# Designing a minibinder against a DUF1694 domain

A phenylalanine sits on a β-strand of the target, a DUF1694 domain-containing protein from Eubacteriales, with a glutamate on one side and a threonine on the other. The site around it also takes in a helix and several polar loop residues.

Target sequence: MSKSELEKALERGIYGAPELRREEIKKNLGCFRERVLKALTKKQILEPGTYKEILDAILDPRAKRLVITNDVQLSFAMDYINLAHKNKVEFTLVDGHDYSGDIGLVVVSDTAVDIENIFVTQGSS

Starting minibinder sequence: NPENEIRELRVILPDGTKIVIRVRGRGIRRRAERRAKQLIDLFDKYMPEYFEVVREQLERQLRQ

Here is the predicted structure of the unmutated complex.
Amino acid sequence: MSKSELEKALERGIYGAPELRREEIKKNLGCFRERVLKALTKKQILEPGTYKEILDAILDPRAKRLVITNDVQLSFAMDYINLAHKNKVEFTLVDGHDYSGDIGLVVVSDTAVDIENIFVTQGSS
Amino acid sequence: NPENEIRELRVILPDGTKIVIRVRGRGIRRRAERRAKQLIDLFDKYMPEYFEVVREQLERQLRQ
Repeated sequence: MSKSELEKALERGIYGAPELRREEIKKNLGCFRERVLKALTKKQILEPGTYKEILDAILDPRAKRLVITNDVQLSFAMDYINLAHKNKVEFTLVDGHDYSGDIGLVVVSDTAVDIENIFVTQGSS
Repeated sequence: NPENEIRELRVILPDGTKIVIRVRGRGIRRRAERRAKQLIDLFDKYMPEYFEVVREQLERQLRQ
């Protein structure tokens, strides 16, 4: 008797209940959480300048895509889009209607990277 | 099932860079049209050298 791929993932402890896995994916702009190299919140995108942590993530050899929600006015994200473009990282625009939570962009790999803290540190300086 | 339907519109810029618009769920045609227009307007304003290639590729895909 074979098991579904979801049941196998649950047995390995990758995800809990199916609702929690679906909600986690929705919070990460449709991406598996374990593939995320770095994220910004929608509020952080609106801040002037760019976060160096996003450039560092785009330069990571594992980086494959920059995914951005259209929930923010994309004019505020243009510096990040330009960074990805200059470094030949694919840009993906997703419809914010399909997603939830505070994340407005992610830099992702196509394999698991298992980074524990994907957010830029608040007030750490 | 219409709620699981996914549509992607893809643009390749002259330098080979790929841009993808991903839409899923109900109302997919209308939402794809809105998102394509948003991207066209963004390029018109901020990267006008790519405006025509982006507009033409997206409009062609929307007619399909």

That phenylalanine is F91. The binder has 64 residues, so every higher residue number here belongs to the target, and every mutation is in the binder. Nothing here is measured: the structures are predictions, and each binding outcome is inferred from them. Each variant is built on, and compared with, the best design so far, called the incumbent. The starting design has no reliably modelled position on the target.

## The binder's second strand

I21H puts a polar ring in place of a branched hydrophobic side chain on the binder's second strand, and predicted affinity falls. Neither version docks with any confidence, so no contacts can explain the loss. I21 stays.

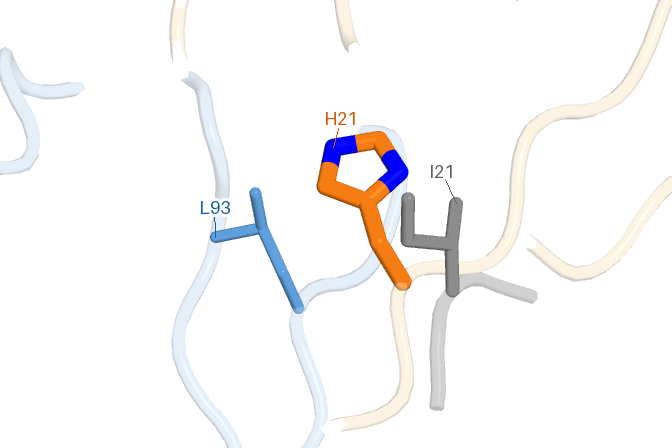
I21H near target L93, with the old side chain in gray, the new one in orange and target residues in blue. Only one of the repeated predictions is pictured each time, with dashes for its possible hydrogen bonds; some don't hold up in repeat predictions, and the text doesn't count them.

With R24Y, further along the strand, predicted affinity is about level. A positive charge gives way to an aromatic ring, but the binder's placement remains uncertain and no interaction can be assigned to either. The mutation is not kept.

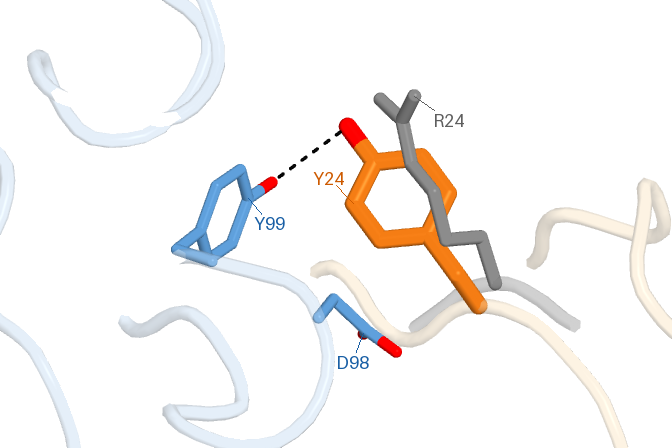
R24Y on the binder, shown with target D98 and Y99.

R22E reverses a charge on the same strand and leaves predicted affinity essentially unchanged. Without a dependable model of either complex, this says little about which charge the target prefers here. The starting design remains the incumbent.

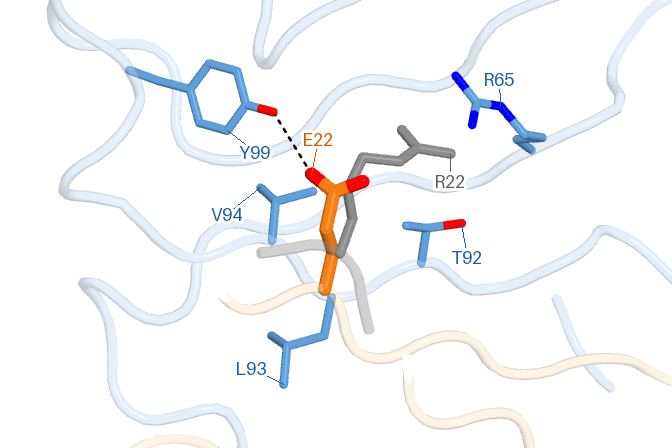
R22E with target R65, T92, L93, V94 and Y99.

When R22G removes that side chain altogether, predicted affinity falls. Again there are no trustworthy contacts to compare. Since glutamate is tolerated, the lost charge is an unlikely cause; glycine's flexibility, which generally suits strands poorly, is a more plausible one. R22 is retained.

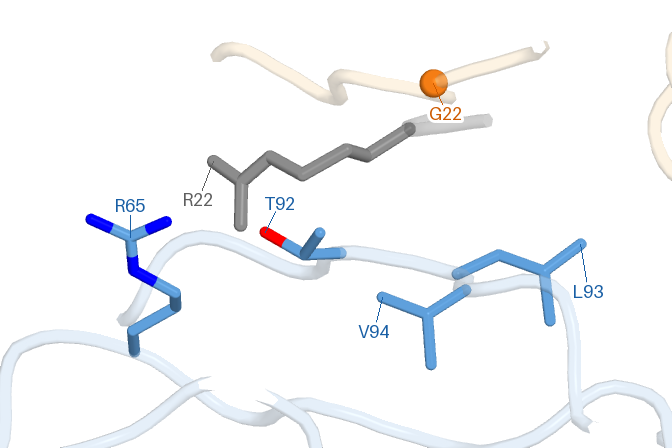
R22G with target R65, T92, L93 and V94.

## The second strand and the first helix

The next variant combines K18R and I19V on the second strand with Y46N on the first helix. Predicted affinity rises, and the binder now takes a defined position. Its R18 lies against target E90 and hydrogen bonds, backbone to backbone, with target F91. Binder V19 rests on F91, and binder N46 meets M78 on the target's helix.

The arrangement suggests that the binder pairs with the target's strand while laying a helix alongside. Because the mutations arrive together, none can be credited alone. All three pass into the new incumbent.

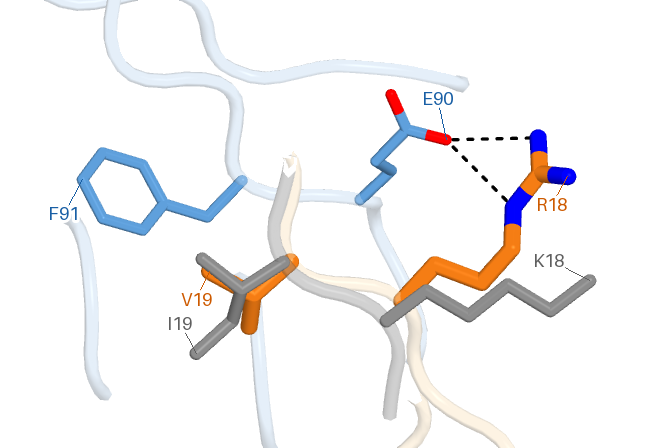
K18R and I19V with target E90 and F91.

Predicted affinity falls with N46G, on the first helix. Asparagine sits against target M78, whereas glycine hardly reaches it. Contacts disappear elsewhere too: binder R22 leaves target T92, and target D98 loses both its hydrogen bond to the backbone of binder R24 and its salt bridge with binder R31. A side chain at position 46 may help seat the whole binder, and glycine may also loosen the helix. N46 stays.

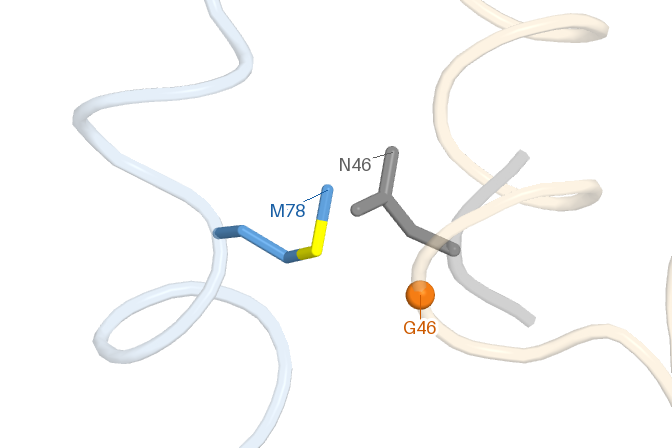
N46G beside target M78.

R35D reverses a charge earlier in the same helix, and predicted affinity rises sharply. The arginine lies against target N70 and L93 and forms a salt bridge with target D95. The aspartate instead hydrogen bonds to N70, with its negative charge close to that of D95. Meanwhile binder R31 settles against D95, and binder R22 loses its packing with target T92.

Charge alone would suggest the opposite result, since an attraction is exchanged for a likely repulsion. One reading is that a short polar side chain fits beside N70 much better than a long arginine, leaving D95 accessible to R31. This variant becomes the incumbent.

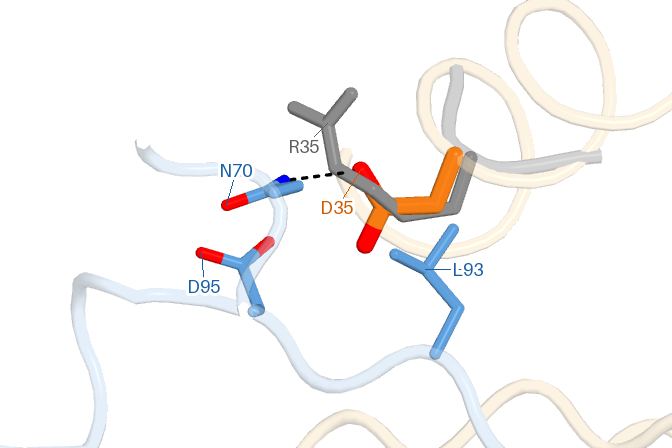
R35D with target N70, L93 and D95.

## Along the target's strand

V19M lengthens a hydrophobic side chain on the second strand; predicted affinity falls. Methionine contacts target F91 just as valine does, and binder L13 even gains a contact with target H85, so the contacts do not account for the decline. Possibly the compact, β-branched valine supports the strand better than a flexible chain. V19 is kept.

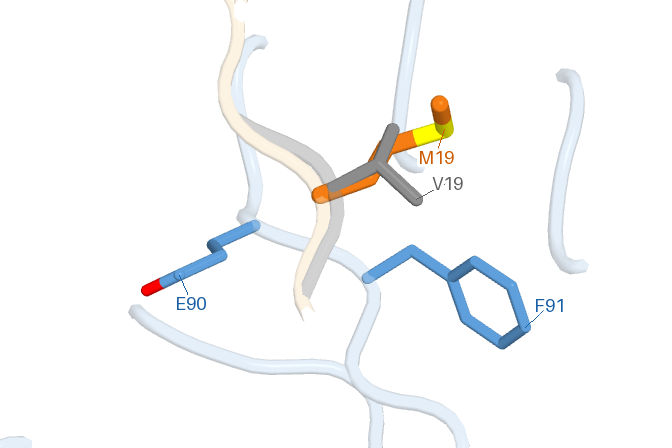
V19M with target E90 and F91.

At the neighbouring position, V20W makes predicted affinity fall steeply. Valine lies against target E90 and T92 while its backbone hydrogen bonds with those of target F91 and L93. Tryptophan preserves all of this and adds a hydrogen bond to E90, so no lost interaction explains the result. The bulky ring may crowd or strain the middle of the strand pairing, at a cost that an extra hydrogen bond cannot repay. The incumbent keeps V20.

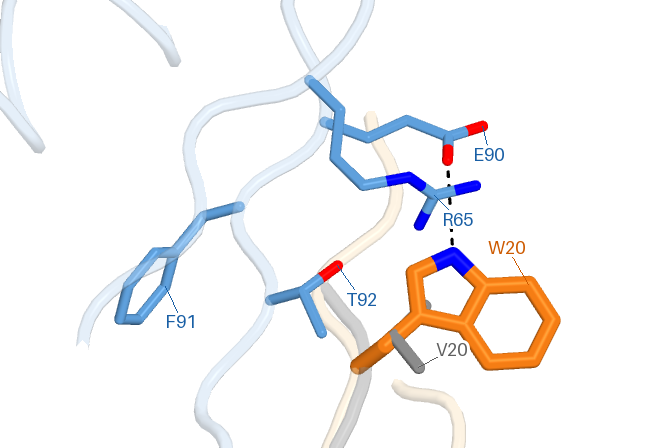
V20W with target R65, E90, F91 and T92.

## Facing the target's helix

F43Y adds a hydroxyl to a ring on the binder's first helix, and predicted affinity rises. Phenylalanine has no persistent contact with the target, but tyrosine both leans on target H85 and hydrogen bonds to it. Further packing appears along the target's helix: binder L13 on H85, binder L42 on S75 and binder M47 on N82.

In exchange, binder D15 and Y50 give up their hydrogen bonds to H85, and binder R22 loses its backbone pairing with target D95. Tyrosine plausibly suits the histidine because it offers a ring surface and a polar partner together, and the broader packing may contribute as well. Y43 joins the incumbent.

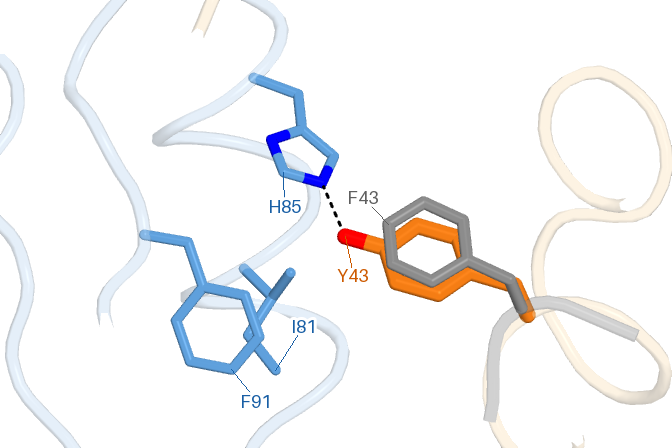
F43Y with target I81, H85 and F91.

Q38E, also on the first helix, makes little difference to predicted affinity. Glutamine only grazes target N70, V72 and L74, and glutamate grazes N70 alone. Such marginal contacts probably contribute little, which would explain why the added charge is tolerated. The incumbent stands.

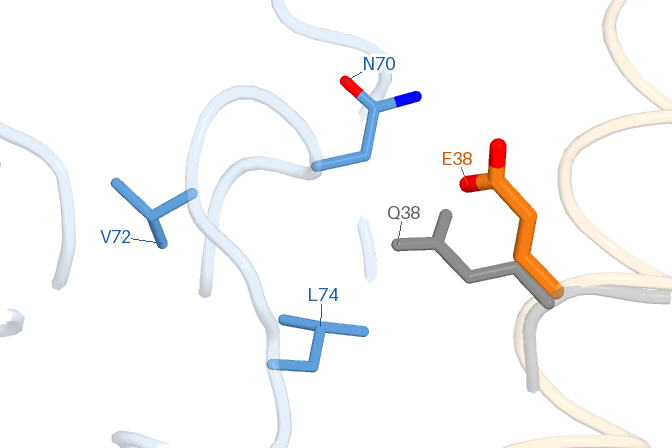
Q38E with target N70, V72 and L74.

## Around the binder's strands and helices

Predicted affinity holds steady under E8V, on the binder's first strand. Neither glutamate nor valine keeps up a contact with the target, so the change from charged to hydrophobic seems to fall outside the interface. Binder M47 loses its contact with target N82 at no evident cost. E8 remains.

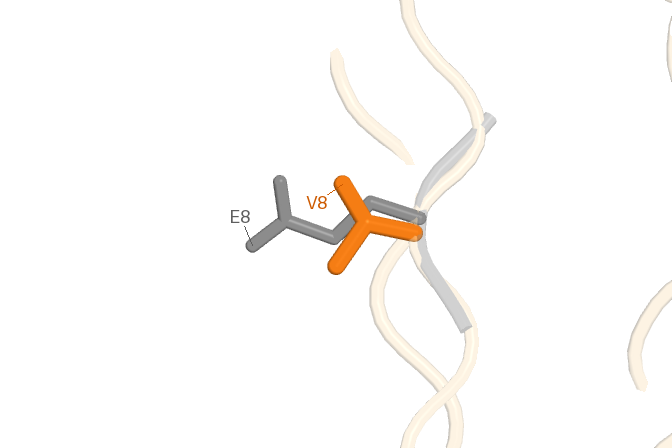
E8V on the binder, with no target residue near enough to draw.

D35N neutralises the aspartate on the first helix, and predicted affinity scarcely moves. Asparagine keeps the hydrogen bond to target N70, replaces the like-charge approach to target D95 with a hydrogen bond, and touches target L93. Binder M47 again parts from target N82.

The local chemistry looks more comfortable but brings no net gain. As aspartate and asparagine perform alike, the earlier benefit of R35D probably comes from replacing arginine with a short polar group, with no need for a negative charge. D35 stays in the incumbent.

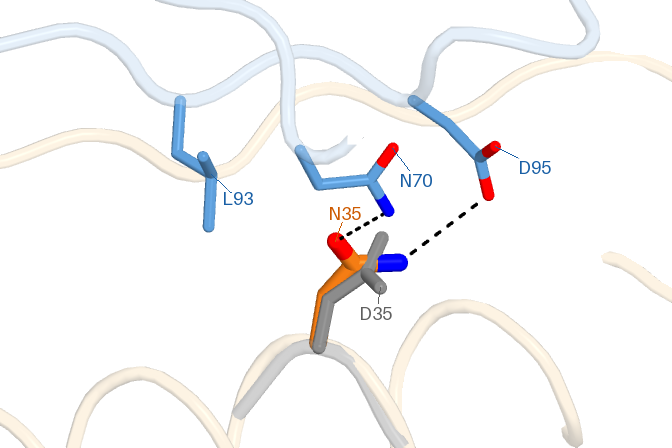
D35N with target N70, L93 and D95.

Shortening a first-helix side chain with L39V leaves predicted affinity about where it is. Leucine reaches target F91, while valine only brushes target L93. Binder D35 gains packing with L93, and binder Q38 with target L74, but binder I21 comes away from L93 and binder L42 from target S75. These gains and losses may roughly cancel. L39 is retained.

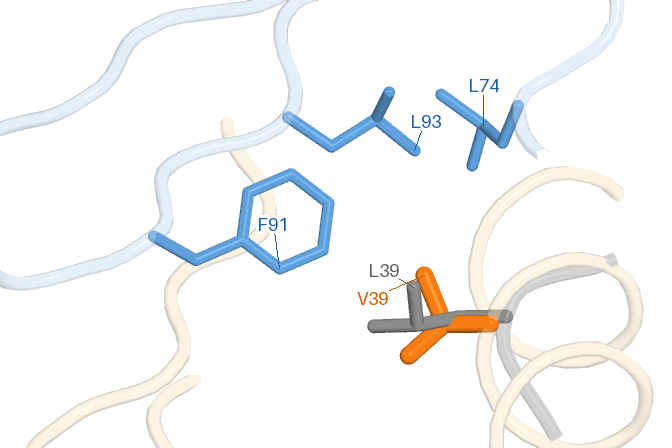
L39V with target L74, F91 and L93.

Q57E places a negative charge on the binder's second helix, with no appreciable shift in predicted affinity. Neither side chain engages the target in a lasting way. Binder Q38 picks up a contact with target L74, apparently too minor to matter, and the mutation is not carried forward.

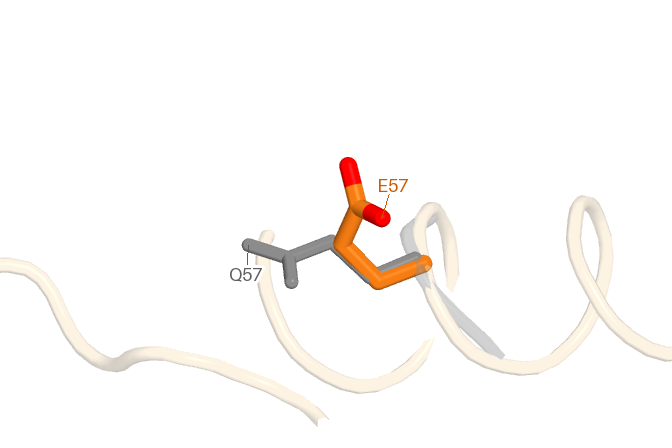
Q57E on the binder, with no target residue within drawing range.

For I12V, which trims a carbon from a side chain on the first strand, predicted affinity is much the same. Both residues lack a stable target contact, and both are hydrophobic and β-branched, so the fold probably changes little. The incumbent keeps I12.

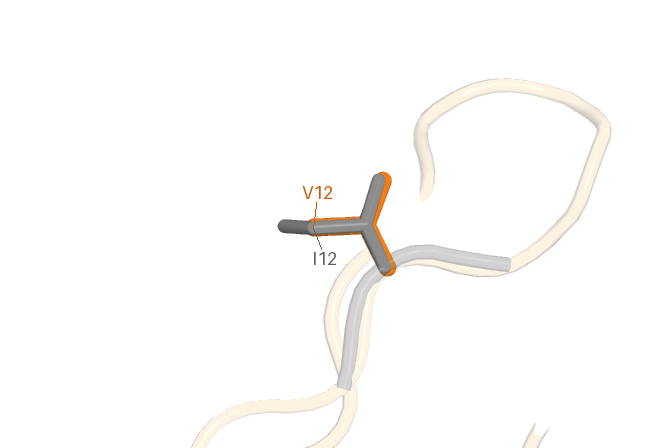
I12V on the binder, with no target residue close enough to show.

N46F puts an aromatic ring on the first helix, and predicted affinity stays roughly flat. Phenylalanine keeps the contact that asparagine makes with target M78 and extends to target S75, while binder L42 loses its own contact with S75. The ring may simply take over packing that a neighbour already supplies.

With both asparagine and phenylalanine accepted and glycine disfavored, having a side chain that reaches M78 seems to matter more than its polarity. N46 is kept.

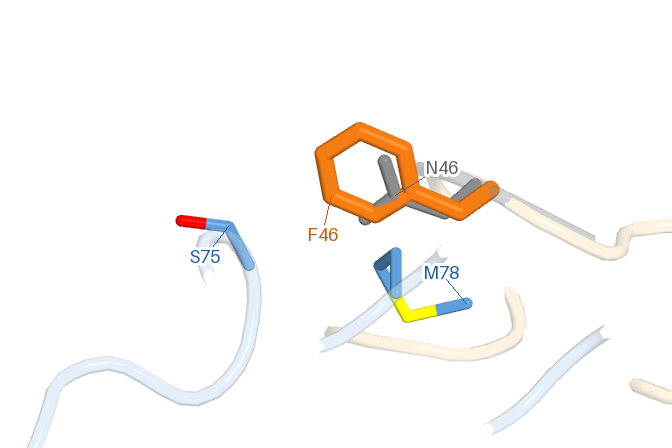
N46F with target S75 and M78.

## The whole interface

The best design overall is the incumbent established by F43Y. It carries K18R, I19V, R35D, F43Y and Y46N, its predicted affinity is far above that of the start, and its interface is modelled with confidence.

Final sequence: NPENEIRELRVILPDGTRVVIRVRGRGIRRRAERDAKQLIDLYDKNMPEYFEVVREQLERQLRQ

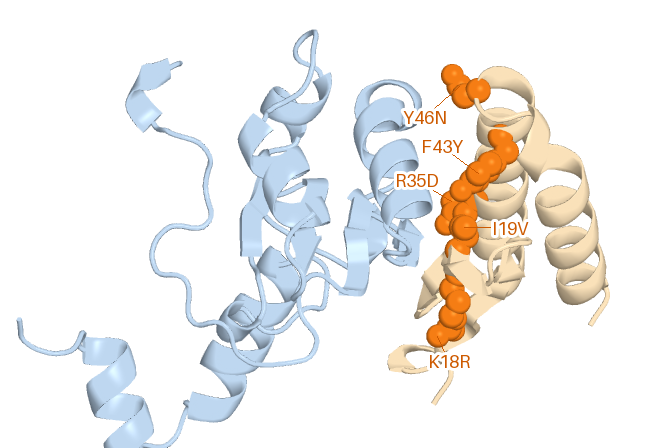
The final complex, with the target in pale blue, the binder in pale orange and the side chains that differ from the start as orange spheres.

The predictions favor a binder that pairs a strand with the target's own. The backbones of binder R18, V20 and R22 hydrogen bond along target F91 and L93, and R18 adds a salt bridge with target E90. Compact, β-branched hydrophobic residues suit binder positions 19 to 21, where V19 meets F91, V20 meets E90 and T92, and I21 meets L93.

Along the target's helix, they favor tyrosine at binder position 43 to pack and hydrogen bond with H85, which binder L13, M47 and Y50 also contact. Binder L42 covers target L74, S75 and M78, and position 46 does best with a side chain long enough to reach M78. At the other end of the site, a short polar residue at binder position 35 hydrogen bonds to target N70. The acidic patch there is met by arginines, with binder R31 and R34 forming salt bridges to target D95 and R31 also reaching D98.

The predictions argue against tryptophan at binder position 20 and arginine at 35 above all, and also against methionine at 19 and glycine at 46. Histidine at 21 and glycine at 22 are disfavored too, though only tested before the binder has a defined placement. Mutations at 8, 12, 38 and 57 offer little, and an added hydrogen bond or salt bridge does not by itself mean higher predicted affinity.